The binder covers a surface of arsenate reductase made of several loops and the helices beside them, where charged and polar side chains mix with aromatic rings, prolines and exposed backbone.

Target sequence: MASILFLCTGNSCRSQMAEGWAKFLWQGQHDVYSAGLKAHGLNPYAVRVMKEAGVDISQQKSQVIDDVPWQSMDYVTTVCGHADEHCPSLPVKAKKIHHPFDDPPRLAQDLTDEEEILFVYRRVRDEIRDFLDGWEGMKQ

The starting design is an 81-residue minibinder with three helices, the second of which lies against this surface.

Starting sequence: GLLEIFDAFYLFVIKRMKEVFEEYFEDDEDEEFYYFIKGQMQFYRNEYKKRLREDSSEEELLELMREFLEIFKKEMQEFIQ

Predicted structure:
Amino acid sequence: MASILFLCTGNSCRSQMAEGWAKFLWQGQHDVYSAGLKAHGLNPYAVRVMKEAGVDISQQKSQVIDDVPWQSMDYVTTVCGHADEHCPSLPVKAKKIHHPFDDPPRLAQDLTDEEEILFVYRRVRDEIRDFLDGWEGMKQ
Amino acid sequence: GLLEIFDAFYLFVIKRMKEVFEEYFEDDEDEEFYYFIKGQMQFYRNEYKKRLREDSSEEELLELMREFLEIFKKEMQEFIQ
């Protein structure tokens, strides 16, 4: 049993996908949170592509770091560069991990075709899953 | 056709959003919010285009445009707070 926080800037896409995947892959064996420096809201394309993969994140909340017990986490994983630069001091026991992923809204911003847009979100979704699935010691 | 009119409207809204953002917001966190908003508007652009049919009326198009603008205004107001 560990407490894990996924942190990004807006807590809208990448950290939400990470929370969803972690809860799914680790079968509720750990306390999993996500938060951001800001709470921008849940990205609807993130919800859609996670649902395609069998993970329902539609009830997850976009929230700021102060809304979660960040001081008592075992792991804090930053999933974008901006969040890593502006993270508060970690508690002594927390292990800080930085594993940046591409920002799907930014990558897809000039695309108009829905399948091309979904391809971008699916790729990052799957990269996040692969990272978490390979996280040693977190699965049974 | 109606889809082309909606796309022109979308591009106008996105252009206006960029102008407001450049004038009003100037830091890295504002840039992240810009991409979030743009992604939201991109999603609703595609959803609303699916609701337009070959037999849709001009009144139906105008209502979708109004709904789209309400979403945009709500997101901008929530950001400023």
């Amino acid at each position: 049993m560990a407490s894990i926080l996924f942190l990004c800037t807006g807590n809208s896409c990448r950290s939400q996908m990470a929370e969803g995947w972690a809860k799914f892959l680790w079968q509720g064996q750990h306390d999993v949170y996500s938060a951001g420096l800001k709470a921008h809201g849940l990205n609807p394309y993130a919800v859609r592509v996670m649902k395609e993969a069998g993970v329902d994140i539609s009830q997850q909340k976009s929230q700021v770091i102060d809304d979660v017990p960040w001081q008592s986490m075992d792991y804090v994983t930053t999933v974008c560069g901006h969040a890593d630069e502006h993270c508060p001091s970690l508690p002594v026991k927390a292990k800080k991990i930085h594993h940046p992923f591409d920002d799907p809204p930014r990558l897809a911003q000039d695309l108009t075709d829905e399948e091309e847009i979904l391809f971008v979100y699916r790729r990052v979704r799957d990269e996040i899953r692969d990272f978490l699935d390979g996280w040693e010691g977190m699965k049974q | 056709g109606l889809l082309e009119i909606f796309d022109a409207f979308y591009l106008f809204v996105i252009k206006r959003m960029k102008e407001v953002f450049e004038e009003y917001f100037e830091d890295d966190e504002d840039e992240e919010f810009y991409y979030f908003i743009k992604g939201q508007m991109q999603f609703y652009r595609n959803e609303y285009k699916k609701r337009l049919r070959e037999d849709s009326s001009e009144e139906e198009l105008l209502e979708l445009m109004r709904e789209f603008l309400e979403i945009f205004k709500k997101e901008m107001q929530e950001f400023i707070q």

Nothing here is measured: every structure and every effect on binding is a prediction. Each step makes one or more substitutions in the baseline, the best design so far, and is compared with it.

## Step 1: Position 33

The binder's F33, on helix 2, rests against target H40. What happens with F33->E, which trades the ring for an acid?

Result: Predicted affinity is about the same, and the baseline stays. E33 still touches H40 and adds a salt bridge to target K38, so an aromatic ring seems dispensable here.

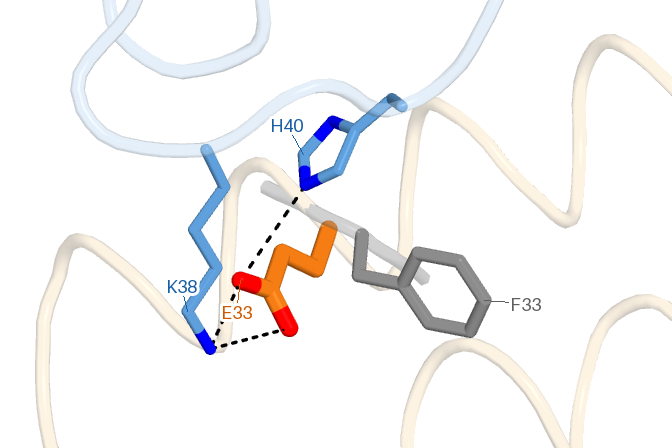
F33->E beside target K38 and H40, with the old side chain in gray, the new one in orange and target residues in blue. Each close-up shows one of several predicted models, with close polar atoms joined by dashes; the description keeps to bonds found in a majority of the models.

## Step 2: Position 29

Binder E29 lies against target K38 and forms a salt bridge with it. How does E29->Y fare?

Result: The score hardly moves, and E29 stays. Tyrosine finds no lasting contact with the target, which suggests that the lost salt bridge contributes little.

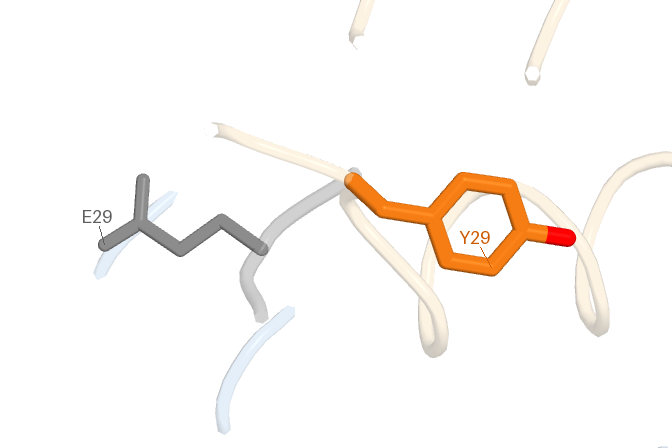
E29->Y, with the old binder laid onto the new pose and no target residue near enough to draw.

## Step 3: Positions 36 and 43

Binder F36 covers target S12, H40 and G41, while F43 sits on target P44 and Y45. What do F36->N and F43->W do together?

Result: Predicted binding is essentially unchanged, and neither is kept. N36 hydrogen-bonds to S12, and W43 keeps P44 and Y45 while reaching target R48. Binder Q40 leaves P44 for the backbone of H40, and binder E47 loses its salt bridge to R48. Both substitutions may be tolerated, or their effects may cancel.

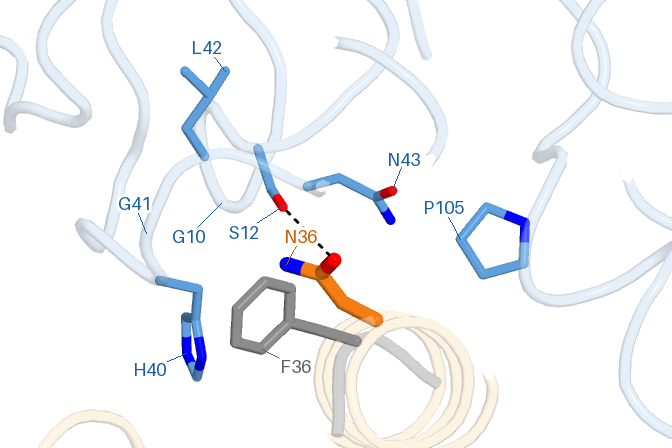
F36->N among target residues including S12, H40, G41 and N43.

## Step 4: Position 35

Binder Y35 leans on target R106 and Q109. With an arginine so close, what comes of Y35->E?

Result: Predicted affinity is far lower, so Y35 stays. Glutamate does form a salt bridge with R106, but it loses Q109 and sits near the like charge of target D103. A broad, neutral ring probably suits this patch of mixed charge better.

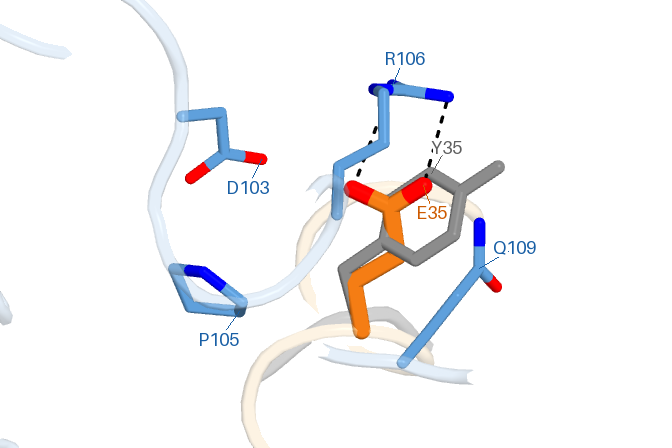
Y35->E with target D103, P105, R106 and Q109.

## Step 5: Position 46

Binder N46 hydrogen-bonds to target Y45 and touches target E114. What is the effect of N46->H?

Result: The variant is superior by the score and becomes the baseline. H46 stays against E114 and hydrogen-bonds to the backbone of target T112 in place of Y45, while binder R45 gives up its own contacts with T112. The compact imidazole ring may serve that backbone better than a long, flexible arginine.

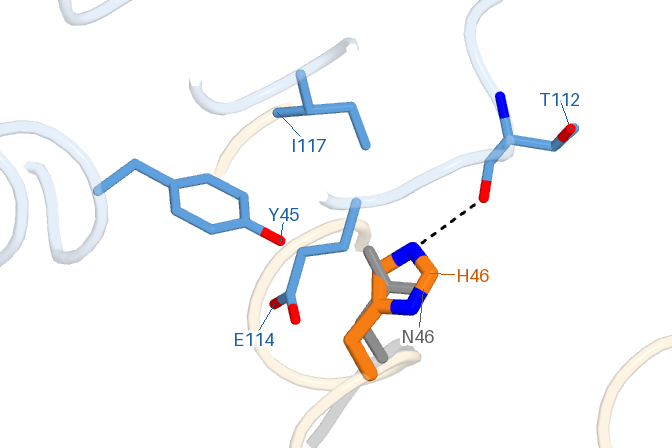
N46->H with target Y45, T112, E114 and I117.

## Step 6: Position 42

Binder Q42 hydrogen-bonds to the backbone of target A108, Q109 and L111. How does the interface respond to Q42->I?

Result: This substitution is predicted to diminish binding and is dropped. Isoleucine merely rests against Q109. With no polar group on its side chain, it cannot replace the amide's hydrogen bonds, which likely explains the loss.

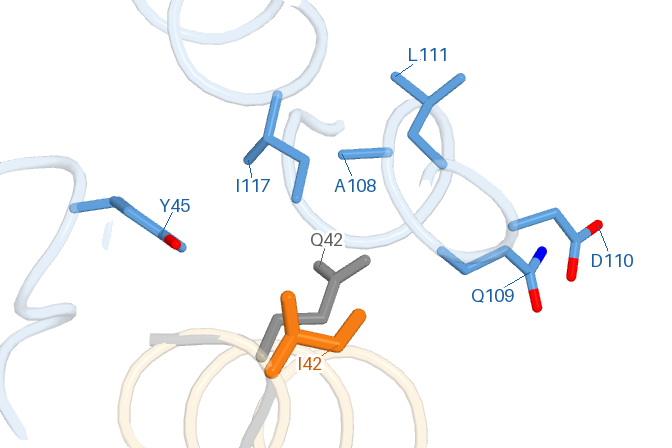
Q42->I beside target A108, Q109, L111 and I117.

## Step 7: Positions 10 and 39

Binder Y10, on helix 1, has no stable target contact, and binder G39 just grazes target Y45, P105 and Y121. What follows from Y10->F with G39->A?

Result: Predicted affinity is lower, and both are discarded. F10 remains out of contact, while A39 presses on P105. Binder Q42 and F43 gain backbone hydrogen bonds to Y45, but binder D28 loses target H82. The added methyl may shift the helix at a tight spot, though the pair leaves the cause open.

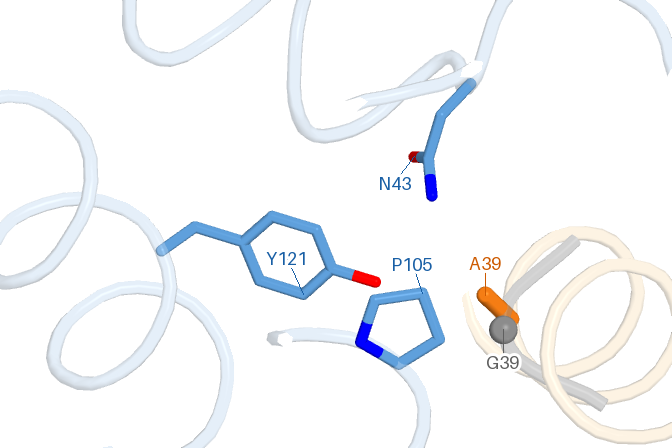
G39->A with target N43, P105 and Y121.

## Step 8: Position 50

Binder K50 forms a salt bridge with target E114 and lies near the positive target R48. Where does K50->P leave the design?

Result: It is inferior by the score, and K50 stays. Proline holds no contact with the target. It removes the salt bridge and lacks the backbone NH that a helix uses for hydrogen bonding, and either could account for the decline.

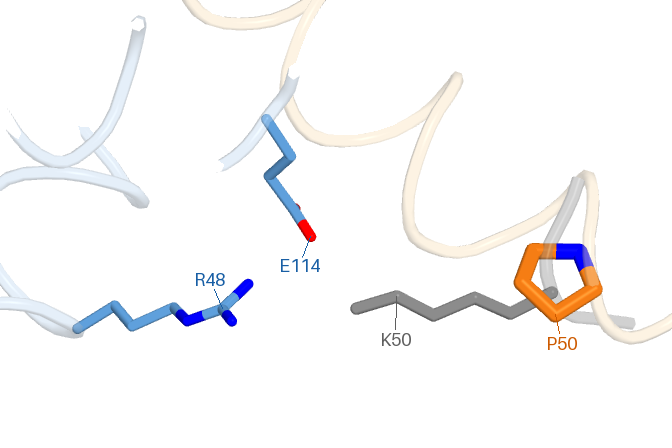
K50->P with target R48 and E114.

## Step 9: Position 43

The ring of binder F43 lies on target P44 and Y45. What happens when F43->L puts a different hydrophobic side chain there?

Result: Predicted affinity falls sharply, and the baseline stands. The complex can no longer be modelled reliably, so leucine's contacts are unknown. Since tryptophan is accommodated in step 3, the site probably needs a large, flat ring against the proline and tyrosine.

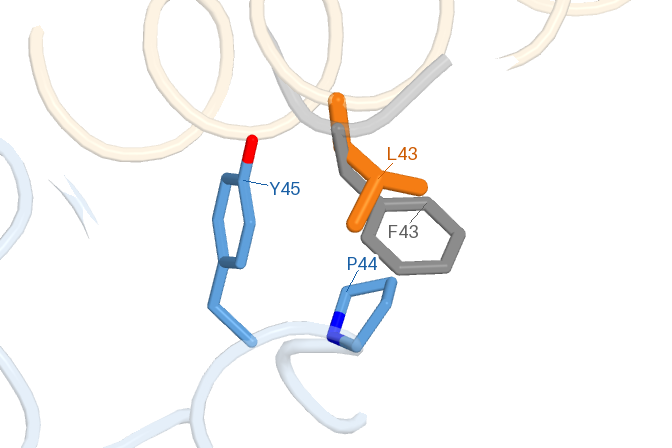
F43->L with target P44 and Y45.

## Step 10: Position 78

Binder E78, on helix 3, has no persistent contact with the target. What does E78->N do?

Result: The two designs are about level by the score, and E78 stays. Asparagine is likewise out of contact, consistent with a position that plays little part in the interface.

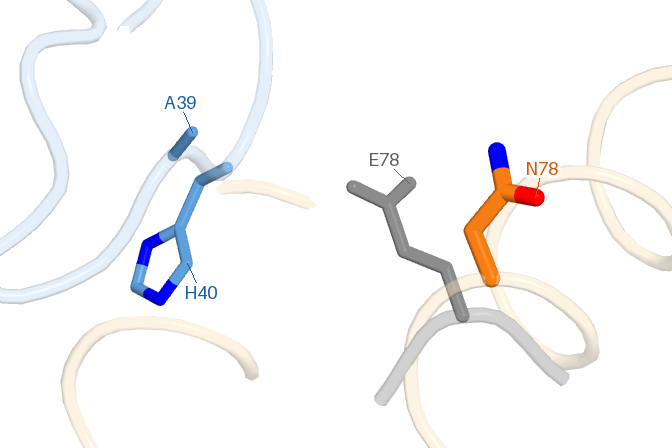
E78->N with target A39 and H40.

## Step 11: Positions 32 and 33

In the baseline, binder E32 touches and hydrogen-bonds to target T9 and forms a salt bridge with target R14. Binder F33 rests on target H40. How do E32->D and F33->L fare as a pair?

Result: Together they are predicted to boost binding, and both enter the baseline. D32 still touches T9 but trades its earlier bonds for hydrogen bonds to H40 and the backbone of target G10, despite lying near the acidic target D103. L33 keeps the contact with H40. The shorter acid may fit these loops better, but neither substitution is tested alone.

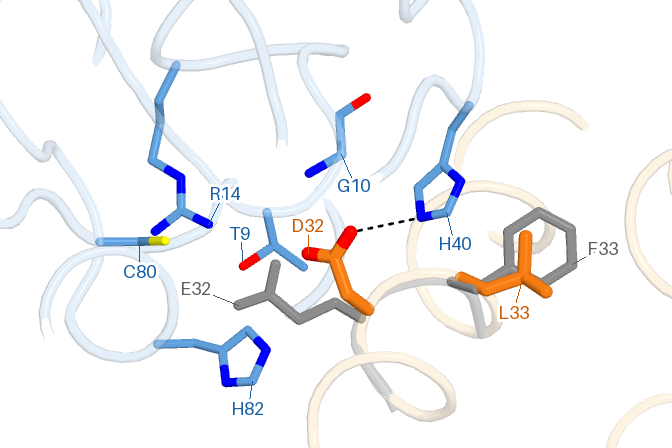
E32->D and F33->L with target residues including T9, G10, R14 and H40.

## Step 12: Positions 43 and 79

Binder F43 sits on target P44 and Y45, whereas binder F79, on helix 3, makes no regular target contact. What is the outcome of F43->R with F79->Y?

Result: The pair is far inferior by the score and is set aside. No trustworthy arrangement of the complex emerges. Losing the F43 ring is the likelier cause, given step 9, although Y79 may contribute.

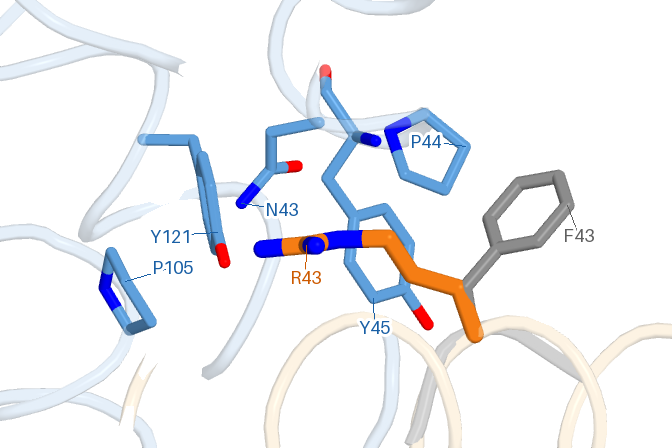
F43->R, laid onto the earlier design's pose, with target residues including P44 and Y45.

## Step 13: Positions 26 and 36

Binder E26 is in a loop with no settled target contact, and binder F36 now covers target S12, H40, G41 and N43. What do E26->K and F36->Y bring?

Result: Predicted affinity is much as before, and neither is carried forward. K26 also makes no lasting contact, while Y36 keeps S12, H40 and G41 but loses N43. The similar ring appears to do a similar job.

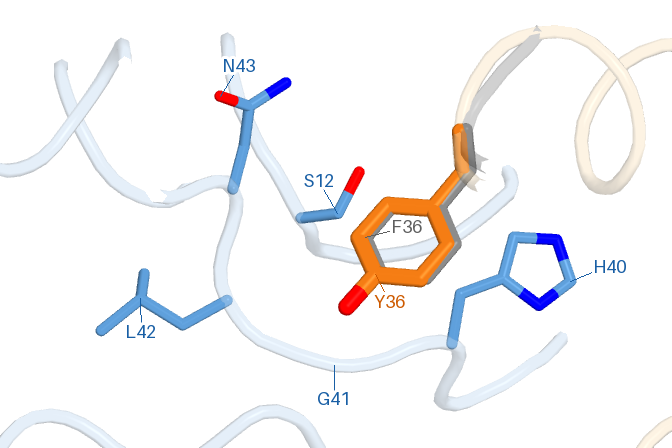
F36->Y with target S12, H40, G41 and N43.

## Step 14: Position 36

Binder F36 again starts against target S12, H40, G41 and N43. What does F36->Y do by itself?

Result: No clear change in binding is predicted, so F36 stays. Tyrosine makes the same contacts as in step 13, and its hydroxyl gains no hydrogen bond to the target. This suggests that E26->K is close to neutral too.

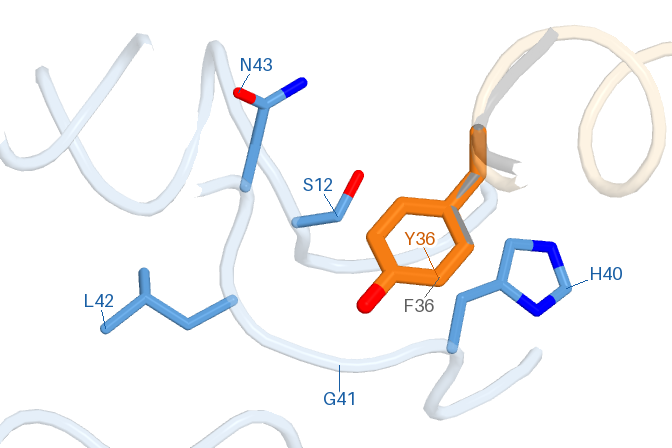
F36->Y as a single substitution, with target S12, H40, G41 and N43.

## Step 15: Position 50

Binder K50 pairs with target E114, close to target R48. How does K50->R compare?

Result: It is roughly equal by the score and is not adopted. Arginine keeps the salt bridge to E114, while binder E47 loses both its bridge to R48 and its unfavorable approach to E114. Either basic side chain seems to serve.

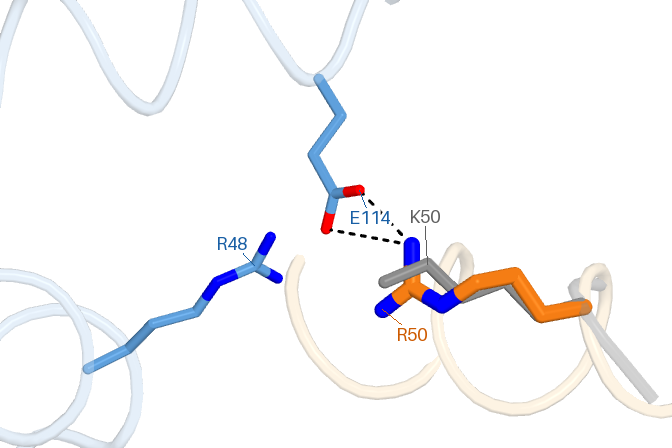
K50->R with target R48 and E114.

## Step 16: Positions 32 and 79

Binder D32 touches target T9 and hydrogen-bonds to target H40 and the G10 backbone, while binder F79 has no stable target contact. What results from D32->Y with F79->N?

Result: Predicted affinity is much lower, and the baseline holds. Y32 keeps only the contact with T9. On helix 3, N79 hydrogen-bonds to target K38 and E75 to H40, but binder F36 loses target G41 and binder K38 loses its salt bridge to target D110. A bulky ring may disrupt the polar site, and removing F79 may disturb the binder's own packing.

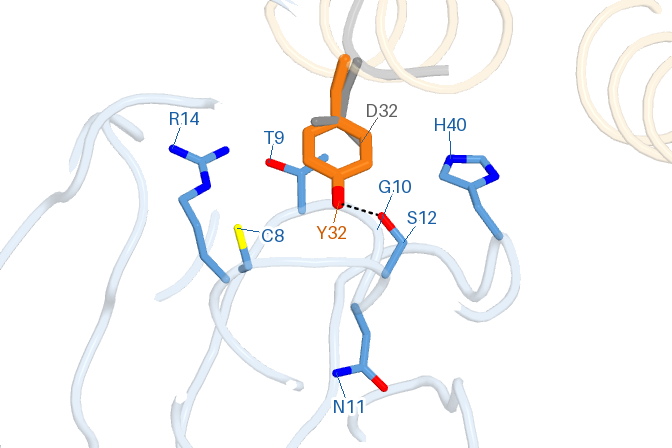
D32->Y among target residues including T9, G10, R14 and H40.

## Step 17: Positions 36 and 50

Binder F36 lies over target S12, H40, G41 and N43, and binder K50 pairs with target E114. How does the design respond to F36->K and K50->N?

Result: The combination is predicted to diminish binding greatly and is not kept. K36 touches target G10 and H40 but brings a positive charge near target R14, and N50 has no lasting contact. Binder D32 swaps its hydrogen bonds to G10 and H40 for one to target T9, and binder E47 loses target R48. Repulsion and the missing salt bridges may both matter.

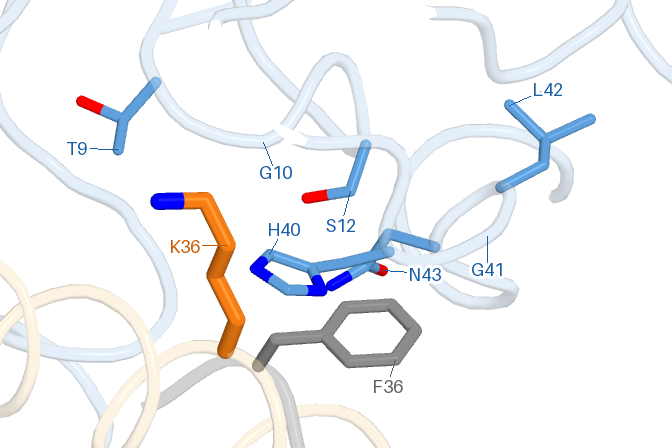
F36->K with target residues including G10, S12, H40 and N43.

## Step 18: Positions 43 and 47

Binder F43 rests on target P44 and Y45, and binder E47 forms a salt bridge with target R48 near the acidic target E114. What happens with F43->H and E47->R?

Result: By the score the variant is far inferior, and both are dropped. H43 still meets P44 and Y45, but R47 finds no stable partner and binder D32 loses its bond to the target G10 backbone. The smaller, more polar ring may be a poor replacement, and the charge reversal near R48 may add to the cost.

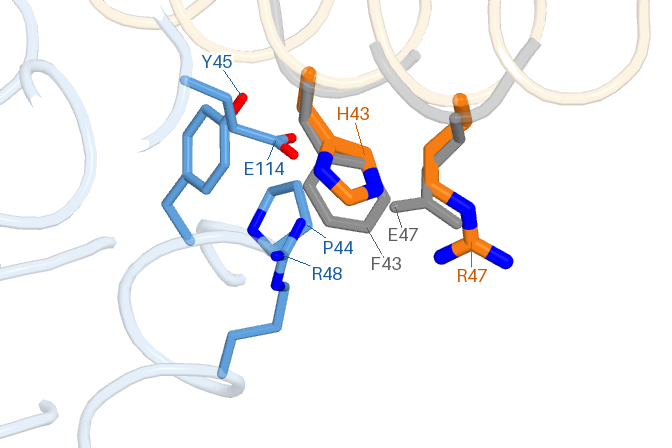
F43->H and E47->R with target P44, Y45, R48 and E114.

## What this target wants

The best design is the baseline from step 11, carrying E32->D, F33->L and N46->H. Its predicted affinity is higher than the starting design's, and its interface is modelled with confidence.

Final sequence: GLLEIFDAFYLFVIKRMKEVFEEYFEDDEDEDLYYFIKGQMQFYRHEYKKRLREDSSEEELLELMREFLEIFKKEMQEFIQ

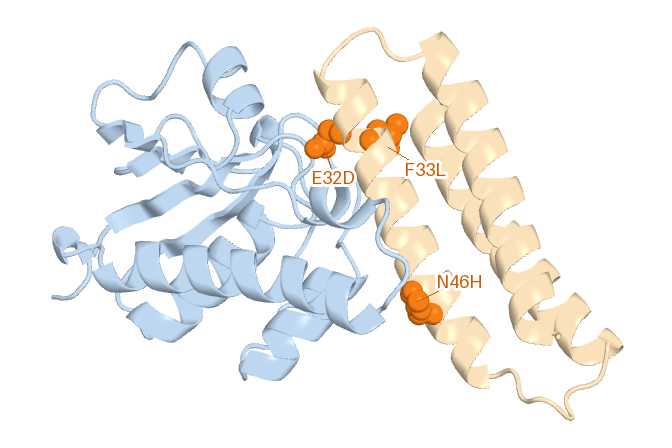
The whole final complex, with the target in pale blue, the binder in pale orange and the side chains that differ from the start as orange spheres.

Helix 2 carries the interface. The predictions favor a large aromatic ring at binder position 43, against target P44 and Y45, and tyrosine at 35, against target R106 and Q109. They also favor polar side chains that reach exposed target backbone: glutamine at 42 for A108 and L111, histidine at 46 for T112, and aspartate at 32 for G10, the last tested together with leucine at 33. Position 50 does equally well with lysine or arginine facing target E114, and position 36 with phenylalanine or tyrosine. Positions 26, 29, 33 and 78 appear tolerant.

The predictions argue against leucine at 43, glutamate at 35, isoleucine at 42 and proline at 50. Paired substitutions give less certain warnings against enlarging G39, placing a bulky ring at 32, putting positive charge at 36, 43 or 47, or using histidine at 43. A new salt bridge alone is a poor guide, since neither the one at 33 nor the one at 35 raises predicted affinity.